Fitting a Nanobody to an Arginine-Rich Groove on a 2'-5' RNA Ligase Family Protein

The chemical problem here is a surface that asks for several things at once. Arginines crowd one side of it, and their long chains offer both charge and a flat, greasy stem. Nearby are a proline-rich loop, a strand carrying a glutamate, and patches of leucine, isoleucine and valine. Acidic residues wait at another edge. A binder has to cover the grease, satisfy the polar groups, and avoid burying a charge without a partner.

The target is a 2'-5' RNA ligase family protein from Burkholderiales, and the sequence shown may be only one domain of it. The binder is a nanobody of 122 residues. Both chains are numbered sequentially, so binder numbers don't follow an antibody numbering scheme.

Target sequence: MQTLYTLAYPFLAPDDAARIEAIRQAYDPRHRTVPPHFTLVFGCSAVPNSAYTTHVRGVCRAMPPLRFVCRRAMPWFEREGLAYLFLVPDEGYGDLCRLHDALNGGVLAPHLRRDIPFVPHITIGAGPDRRAVRDWSREVNRRPLEIAGSVAALTIATAKADGVSDLVRLPLAGSDSVARLRP

Starting nanobody: QVQLQESGGGSVQAGGSLTLSCAASGYTKSIFMVGWFRQAPGKENEGVAAIVPGDGSATYADSVKGRFTISRDNAKDTVYLRMNSLKPEDTAIYYCASIDWDGLGGPSIYYWGQGTQVTVSS

Predicted complex (target, then binder):
């Protein structure tokens, strides 16, 4: 069985996307591995692909698109590991948590790590040096941030040696209906 | 599960060089990053360097930039840390870790080696 992830690739204004990519190029050694994203279901290899996909599709059909805003870069430190620089939304935080909770129900519920709280975030930096990541946070935050975006679809992905491979894109509820109403 | 074995530690004089190796066995299909960490006696654990095995992108602690180089050989599932211009403050037990998915706000899974001693004398 493959290890599957559920990601949200946010829709961003071009200037915000370019700013995020410039930050990632400077601070995230993994910027070529995967685009900016929220991770909503972390690696799961315990569920067959078809059951996983049916479950995620069911959640997508029941959950509306969401909007979010990120206003600060925040350092985040694993106890014994890497340090990270995150964008954590201050608007849309609750909607992202509800989407996470819905996704990690049903067939995925037994596989959720409940010892670590979910914090929705977009990673914009990573490295081994906590002091350097604090400095990066200060540098990024010198200019005001107001990164507004939306999530209209989820992507089931798998990892490979040189990157993340997207398997299927699943629209959230009503995103297809809105598109059809606008031709 | 992934098992990691460090090697290449030892004693050198200040200004000397050592190369550490981290060989992985077992489970390797979703290794996201490999890192080197060190702990000196009476000090907290600190990260030294990390590499993305897929494209070789690397990051370093400020204290080792320009002196240490992390590299990989994906055919052998081995990551190297070449340490030049060693200083007494580099004395520590060095651990490699394989990191399965980055776990940002969720579970990073770290597979740790047992460590190899590096001693740098004046």
């Amino acid at each position: 069985m493959q290890t599957l992830y559920t990601l949200a690739y946010p829709f961003l204004a071009p200037d915000d996307a370019a700013r995020i990519e410039a930050i990632r190029q400077a601070y995230d050694p993994r910027h070529r591995t995967v685009p900016p994203h929220f991770t909503l279901v972390f690696g799961c290899s315990a569920v067959p692909n078809s059951a996983y996909t049916t479950h995620v599709r069911g959640v997508c059909r029941a959950m509306p698109p969401l909007r979010f805003v990120c206003r600060r870069a925040m350092p985040w430190f694993e106890r014994e590991g890497l340090a990270y620089l995150f964008l954590v939304p201050d608007e849309g935080y609750g909607d992202l948590c509800r989407l996470h909770d819905a996704l990690n129900g049903g067939v995925l519920a037994p596989h959720l790590r409940r010892d670590i709280p979910f914090v929705p975030h977009i990673t914009i930096g990573a490295g081994p040096d906590r002091r350097a990541v604090r400095d990066w946070s200060r540098e990024v935050n010198r200019r005001p941030l107001e990164i507004a975006g939306s999530v209209a679809a989820l992507t089931i992905a798998t990892a490979k040696a040189d990157g993340v491979s997207d398997l299927v894109r699943l629209p959230l509820a009503g995103s297809d209906s809105v598109a059809r109403l606008r031709p | 599960q992934v098992q990691l074995q460090e090697s290449g530690g030892g004693s050198v004089q200040a200004g000397g060089s050592l190369t550490l190796s981290c060989a992985a066995s077992g489970y390797t299909k979703s290794i996201f990053m490999v890192g080197w960490f060190r702990q000196a006696p009476g000090k907290e654990n600190e990260g030294v360097a990390a590499i993305v095995p897929g494209d070789g992108s690397a990051t370093y602690a400020d204290s080792v930039k320009g002196r240490f180089t992390i590299s990989r050989d994906n055919a052998k599932d081995t990551v190297y840390l070449r340490m030049n211009s060693l200083k007494p403050e580099d004395t520590a037990i060095y651990y490699c870790a394989s990191i399965d998915w980055d776990g940002l706000g969720g579970p990073s899974i770290y597979y740790w080696g047992q460590g190899t001693q590096v001693t740098v004398s004046s």

Everything here is computed, not measured: the structures are predicted, and a structure model's interface score, not an assay, decides which mutant ranks higher.

In the starting model, the first two binding loops, CDR1 and CDR2, gather around the target's Pro29 and Arg30. Binder Val52 lies against both, and binder Asp55 forms a salt bridge with target Arg32. In the long third loop, CDR3, binder Tyr110 bonds to target Glu78 and lies over Gly81, while binder Trp101 rests on Val164. This starting design is our first incumbent.

We begin in CDR3 with the mutant Gly106Arg. Gly106 has no side chain, and it makes only loose contact with the target's Phe42 and Ile116. The change puts a long, positively charged chain there. By the score, this mutant is far inferior, and the incumbent stays. The model finds no reliable placement for it, so there are no new contacts to read. A plausible reason is that the spot has little room for a large side chain.

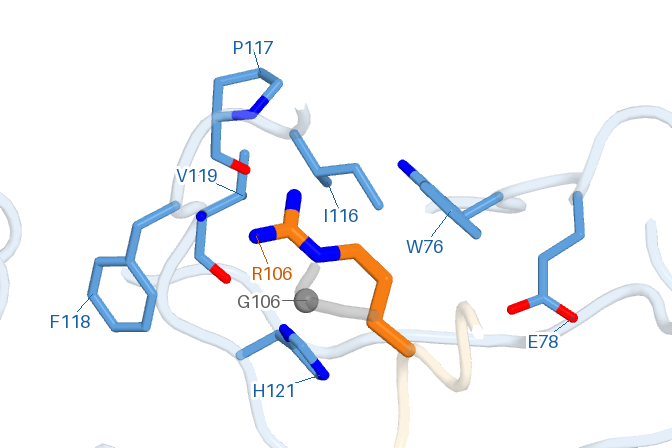
Close-up of Gly106Arg laid onto the earlier design's pose, with the old side chain gray, the new one orange, and target residues including Trp76, Glu78, Ile116 and His121 blue. Dashes in these pictures mark polar contacts in a single prediction; the description keeps to bonds found in a majority of the models.

Now move to the tip of CDR3, with Asp102Pro. Asp102 is an acid with no steady contact to the target. The mutant is predicted to bind far better, and it becomes the incumbent. Pro102 now shares a backbone-to-backbone hydrogen bond with target Gly43. Elsewhere, the backbone of binder Phe32 bonds to Arg30 and Trp101 lies against Arg30, while Ser57 gives up a side-chain bond to the backbone of Pro29. Part of the gain may come from removing a charge that had no partner.

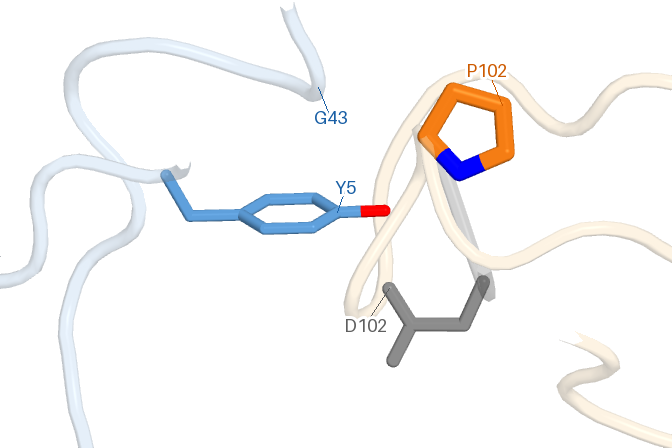
Close-up of Asp102Pro, the old binder laid onto the new pose, with the target's Tyr5 and Gly43.

With that new loop in place, Gly106Arg is tried again. Gly106 still touches the target only lightly, near Phe42, Glu78 and His121. The mutant is inferior by the score, though this time not drastically, and the incumbent stays. Arg106 does find surface, lying against Phe42 and Ile116. But Phe32 loses both its backbone bond to Arg30 and its packing there, and Trp101 leaves Arg30 as well. The likely reading is that a bulky side chain here costs more than its own contacts return.

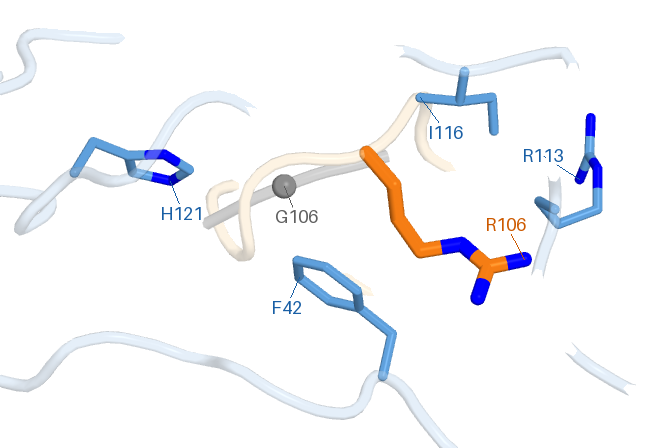
Close-up of Gly106Arg in the newer design, with the target's Phe42, Arg113, Ile116 and His121.

Next is Ser108Tyr, also in CDR3. Ser108 is small and well used: its backbone bonds to target Glu78, and its side chain bonds to Glu78 and Tyr84. The change keeps a hydroxyl but adds a large aromatic ring. This mutant is predicted to bind far worse, so the incumbent holds. No trustworthy pose emerges, and the ring's size is the probable obstacle.

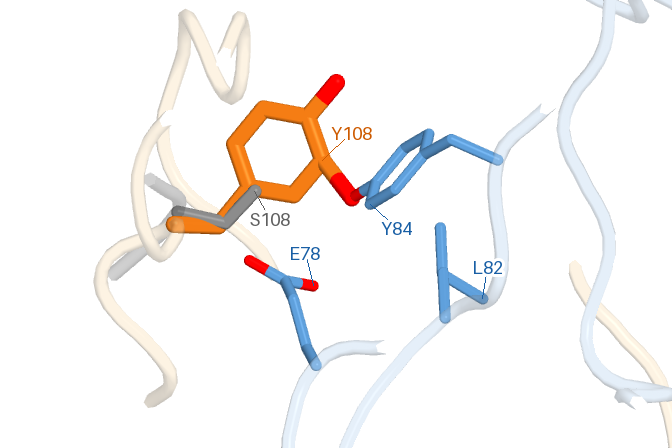
Close-up of Ser108Tyr, with the target's Glu78, Leu82 and Tyr84.

Tyr110Phe is a subtler change, since it removes a single hydroxyl. Tyr110 uses its side chain to bond to Glu78 and to the backbone of Leu82, and its ring lies against Glu78 and Gly81. Far inferior by the score, the mutant leaves the incumbent in place. Its pose can't be relied on either. As phenylalanine keeps the ring, the missing hydroxyl, and the polar bonding it allows, is the natural suspect.

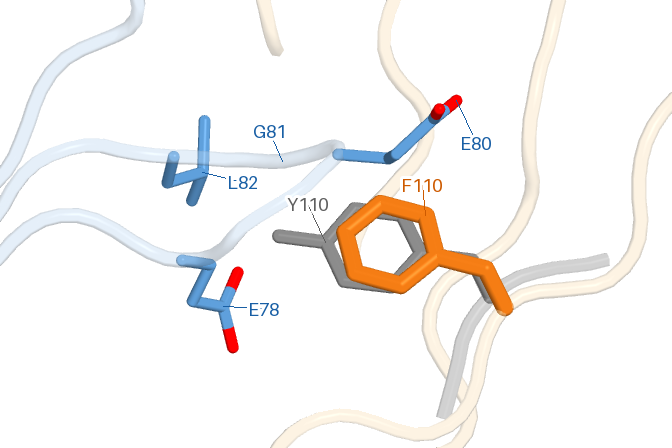
Close-up of Tyr110Phe, with the target's Glu78, Glu80, Gly81 and Leu82.

Back at the loop tip, the mutant Pro102His swaps a rigid ring for a flexible polar one. In the incumbent, Pro102 holds that backbone pairing with Gly43. The score hardly moves, and the incumbent is kept. His102 sits only loosely near Tyr5 and Gly43, and Trp101 loses its packing on Ala159 and Val164. That histidine does about as well suggests that proline itself isn't essential here, which fits the idea that losing the aspartate mattered.

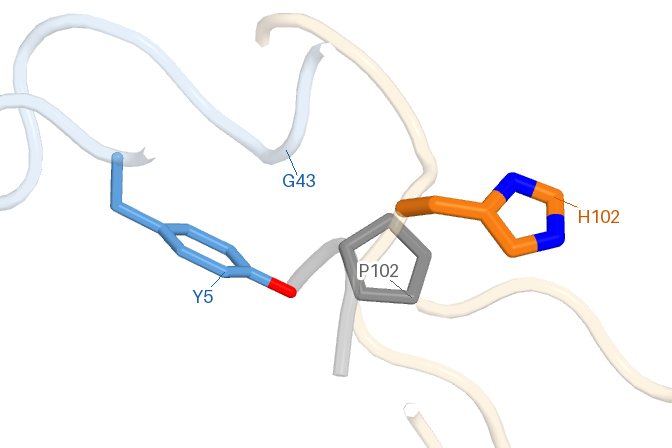
Close-up of Pro102His, with the target's Tyr5 and Gly43.

In CDR2, consider Ser57Leu. Ser57 is a small polar residue resting on target Pro29, and leucine offers more grease to the same proline. The mutant is predicted to bind far worse, and the incumbent stays. Leu57 does cover Pro29 and reaches His31, and Ile31 of the binder picks up Ala159, Gly163 and Val164. In exchange, Phe32 loses its contacts with Arg30, and Trp101 loses Ala159. Perhaps the added bulk disturbs the fit around it.

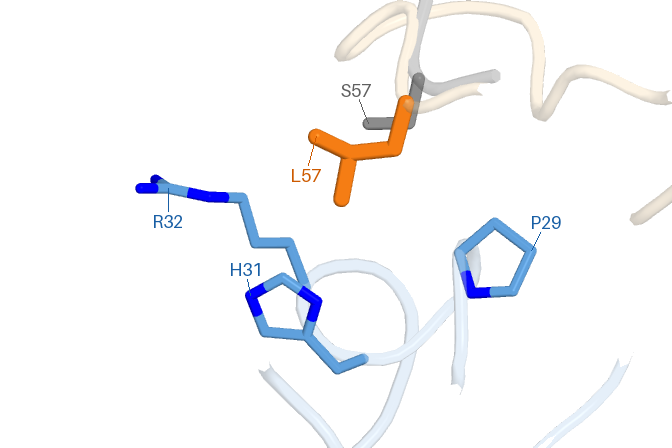
Close-up of Ser57Leu, with the target's Pro29, His31 and Arg32.

Its neighbor in the same loop is the subject of Val52His. Val52 is a compact greasy residue set against Pro29 and Arg30. The change brings in a polar ring that can carry positive charge. By the score it is far inferior, so nothing is carried forward, and the model gives no dependable pose. A polar, possibly charged group is likely a poor substitute for grease beside an arginine.

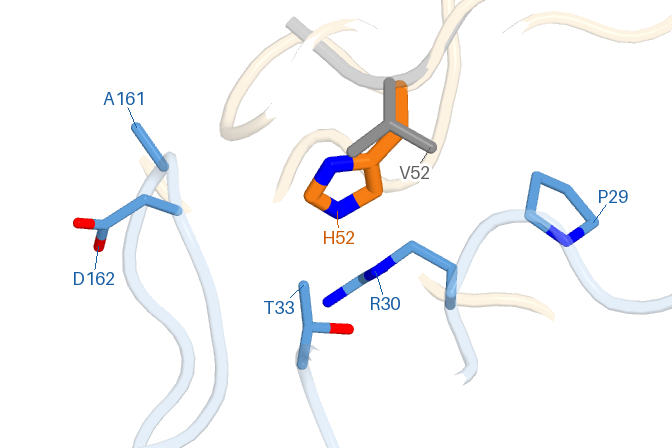
Close-up of Val52His, with the target's Pro29, Arg30, Thr33, Ala161 and Asp162.

Position 106 returns with the opposite charge, in Gly106Asp. The glycine still has only light contacts, and target Arg113 is close enough to make an acid look tempting. The mutant is predicted to bind far worse, and the incumbent remains. Asp106 lies against Phe42, Arg113 and Ile116, but no salt bridge appears. Phe32 again loses its hold on Arg30, as does Trp101, although Pro102 gains a backbone bond to Arg30. With both charges now tried, the trouble seems to be having a side chain here rather than its sign.

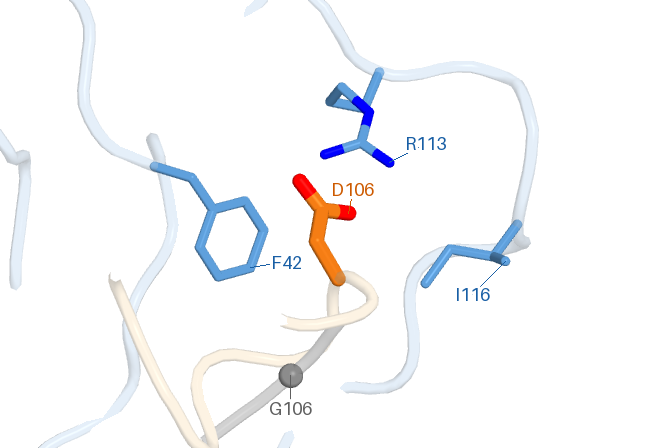
Close-up of Gly106Asp, the old binder laid onto the new pose, with the target's Phe42, Arg113 and Ile116.

Leu104Ile is a quiet change of shape in CDR3. Leu104 lies against target Tyr5 and Thr39, and its backbone bonds to Thr39. The mutant is level with the incumbent, which stays. Ile104 keeps only slight contact, now near Phe42 and Ile116, while Gly54 in CDR2 gains a backbone pairing with Ala161. One greasy side chain for another of equal size may simply matter little here.

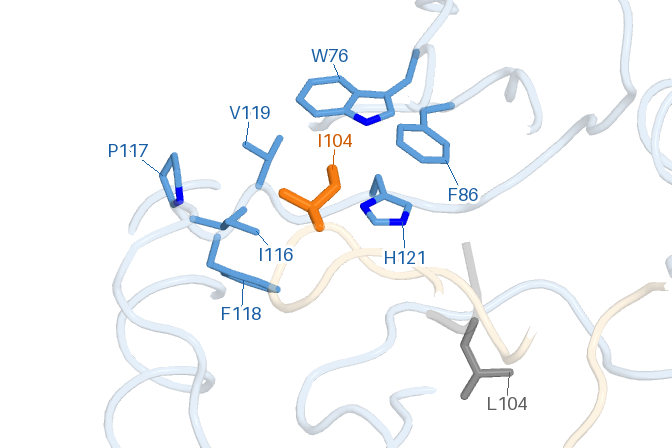
Close-up of Leu104Ile, the old binder laid onto the new pose, with target residues including Trp76, Phe86, Ile116 and His121.

Ser57 comes up again as Ser57Asp. The serine rests on Pro29, with Arg32 nearby, so an acid might look like an easy win. The mutant is inferior by the score, and the incumbent holds. The expected salt bridge with Arg32 does form, and the contact with Pro29 survives. However, Phe32 loses its backbone bond to Arg30, and Asn45 loses a side-chain bond to the backbone of Glu80. The cost of stripping water from a new charge may also count against it.

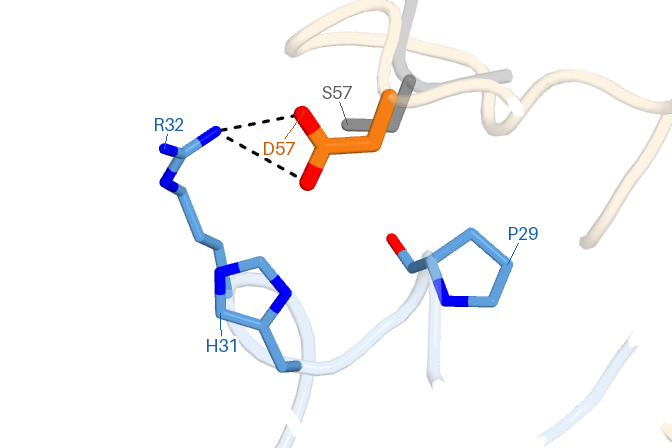
Close-up of Ser57Asp, with the target's Pro29, His31 and Arg32.

Tyr110Ser asks the reverse of the earlier question at this position: it keeps a hydroxyl and discards the ring. The tyrosine still spans Glu78, Gly81 and the backbone of Leu82. This mutant is far inferior by the score, and the incumbent stays. Again there is no pose to trust. Serine is probably too short to do the tyrosine's work, and taken with the phenylalanine mutant, this suggests that both ring and hydroxyl are needed.

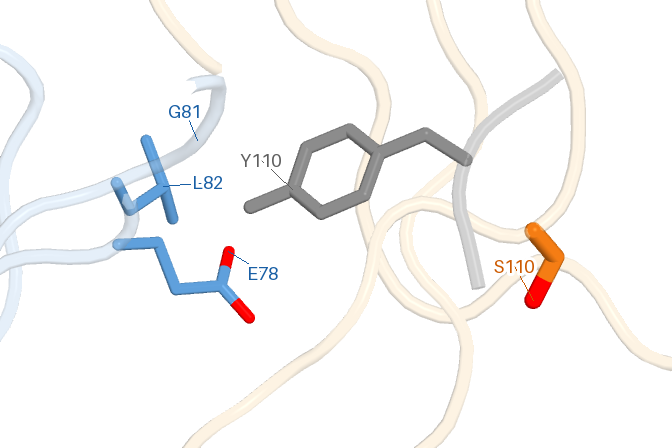
Close-up of Tyr110Ser, with the target's Glu78, Gly81 and Leu82.

Pro107Arg places a positive charge in a neighborhood that already has target arginines. Pro107 simply lies against Ile116. The mutant is superior by the score, and it becomes the incumbent. Arg107 keeps the contact with Ile116 but sits near Arg79 and Arg113, where like charges should repel. Trp101 gains a side-chain bond to the backbone of Lys160, yet Ser108 loses its bonds to Glu78 and Asn45 its bond to Glu80. The contacts don't clearly explain the improvement.

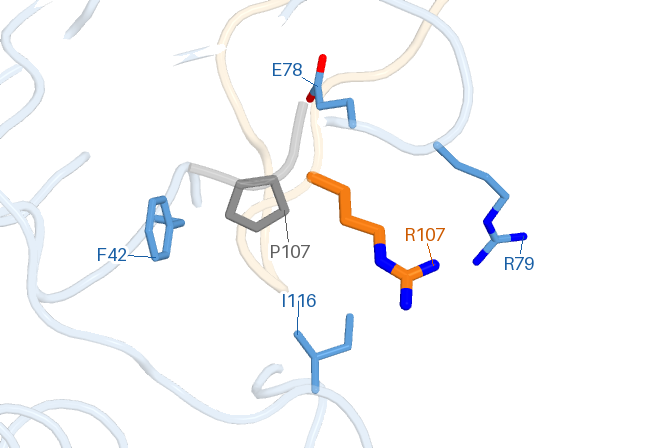
Close-up of Pro107Arg, with the target's Phe42, Glu78, Arg79 and Ile116.

In CDR1 we have Phe32Leu. Phe32 lies against Arg30, Leu82 and Tyr84, and its backbone bonds to Arg30. The mutant is predicted to bind about equally well, so the incumbent stays. Leu32 keeps only the packing on Arg30. Around it, Met33 also meets Arg30, Trp101 shifts from Arg30 to Gly163, and the side chain of Ser108 bonds to Glu78. Either greasy residue seems to serve, perhaps because the neighbors make up the difference.

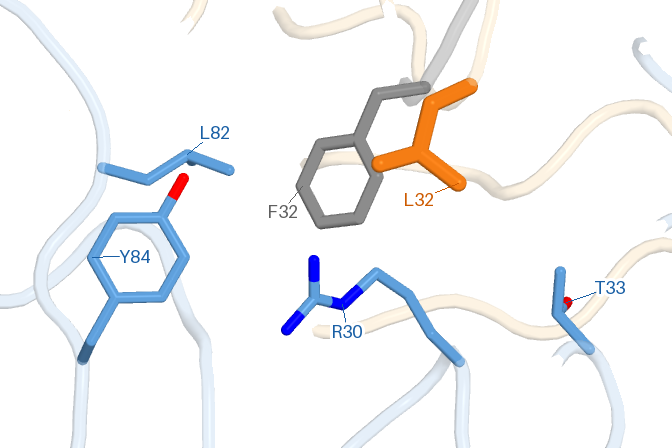
Close-up of Phe32Leu, with the target's Arg30, Thr33, Leu82 and Tyr84.

Beside the loop tip is Gly103Arg. Gly103 only grazes Phe42 and Gly43, leaving surface that a longer chain could cover. The mutant is predicted to bind better, and it is the new incumbent. Arg103 lies against Gly43. In CDR2, Asp55 forms its salt bridge with Arg32, and the side chain of Ser57 bonds to Arg32 too. Leu104 gives up His111, and Arg107 is no longer close to Arg79. The extra reach of the side chain is a reasonable explanation, though the distant changes may contribute.

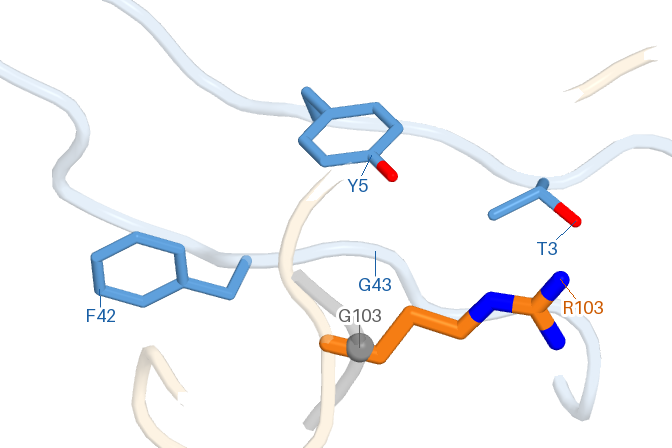
Close-up of Gly103Arg, with the target's Thr3, Tyr5, Phe42 and Gly43.

Leu104Phe revisits a position already tried with isoleucine. Leu104 now rests on target Arg113, and an aromatic ring could in principle cover more of it. There is no real difference by the score, and the incumbent is kept. Phe104 makes the same recorded contact with Arg113, which fits the flat result.

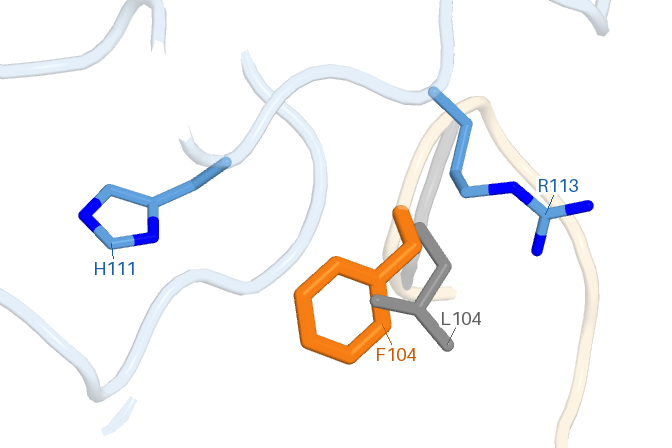
Close-up of Leu104Phe, with the target's His111 and Arg113.

Does position 103 need its charge? Arg103Met keeps a long chain but makes it neutral, where the arginine lies against Gly43. The mutant performs on a par with the incumbent, which stays. Met103 covers both Thr3 and Gly43, while Lys29 loses a backbone pairing with Ala161. The likely inference is that length and contact matter more here than positive charge.

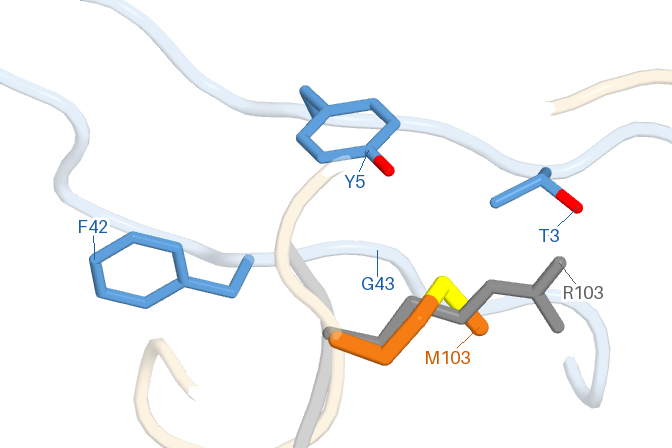
Close-up of Arg103Met, with the target's Thr3, Tyr5, Phe42 and Gly43.

In Ile31Asp, an acid replaces a greasy residue in CDR1. The backbone of Ile31 bonds to Arg30, and one might hope that an aspartate would add a salt bridge. The mutant is far inferior by the score, and the incumbent stands. Asp31 makes no steady contact, and the whole pose shifts: Phe37 and Gly47 now meet Pro128, while Lys29 loses Ala161 and Phe32 loses Arg30. An acid left without a partner is probably a poor trade for a greasy side chain.

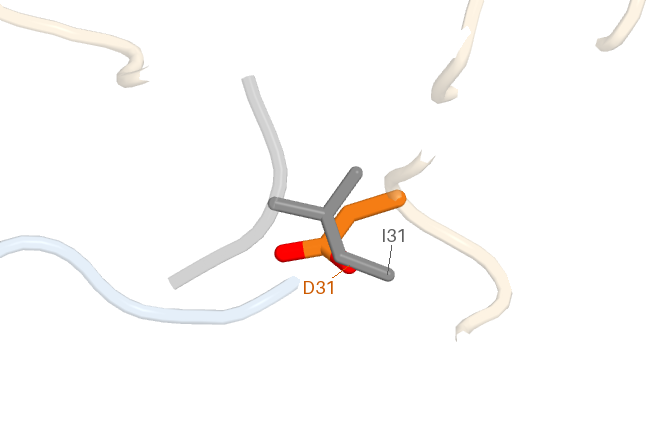
Close-up of Ile31Asp, where no target residue is close enough to be drawn.

The overall best is therefore the incumbent that carries Asp102Pro+Pro107Arg+Gly103Arg. It is predicted to bind far better than the starting design, and the model is confident of its interface.

Best design: QVQLQESGGGSVQAGGSLTLSCAASGYTKSIFMVGWFRQAPGKENEGVAAIVPGDGSATYADSVKGRFTISRDNAKDTVYLRMNSLKPEDTAIYYCASIDWPRLGGRSIYYWGQGTQVTVSS

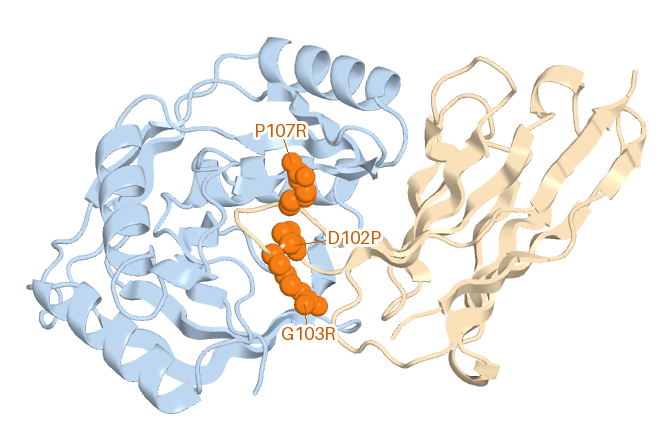
The whole final complex, with the target pale blue, the binder pale orange, and the side chains that differ from the start shown as orange spheres.

So what does this target want from a binder? Around Pro29 and Arg30, the predictions favor a compact greasy residue at binder position 52 and a greasy one at 31, since histidine and aspartate respectively do badly. Position 32 accepts phenylalanine or leucine. Position 57 favors a small, neutral, polar serine: leucine covers more and aspartate gains a salt bridge, yet both rank lower. Binder Asp55 pairs with Arg32 in the best model, but no change tests it.

Along the strand with Glu78, position 110 wants a full tyrosine, ring and hydroxyl together. Position 108 favors serine over tyrosine, and position 106 favors glycine, because neither an arginine nor an aspartate is tolerated well.

At the tip of CDR3, the predictions favor proline or histidine at 102 over the original aspartate, and a long side chain at 103, charged or not. Position 104 takes leucine, isoleucine or phenylalanine with little effect. Arginine is favored over proline at 107, but the reason remains open. Trp101 touches much of the surface in the best model, though it is never varied.

The things to avoid are bulk where the binder is tightly fitted, acids without a partner, and the assumption that one new salt bridge or a little more greasy contact must improve the whole. In these predictions, a local gain often comes with losses elsewhere.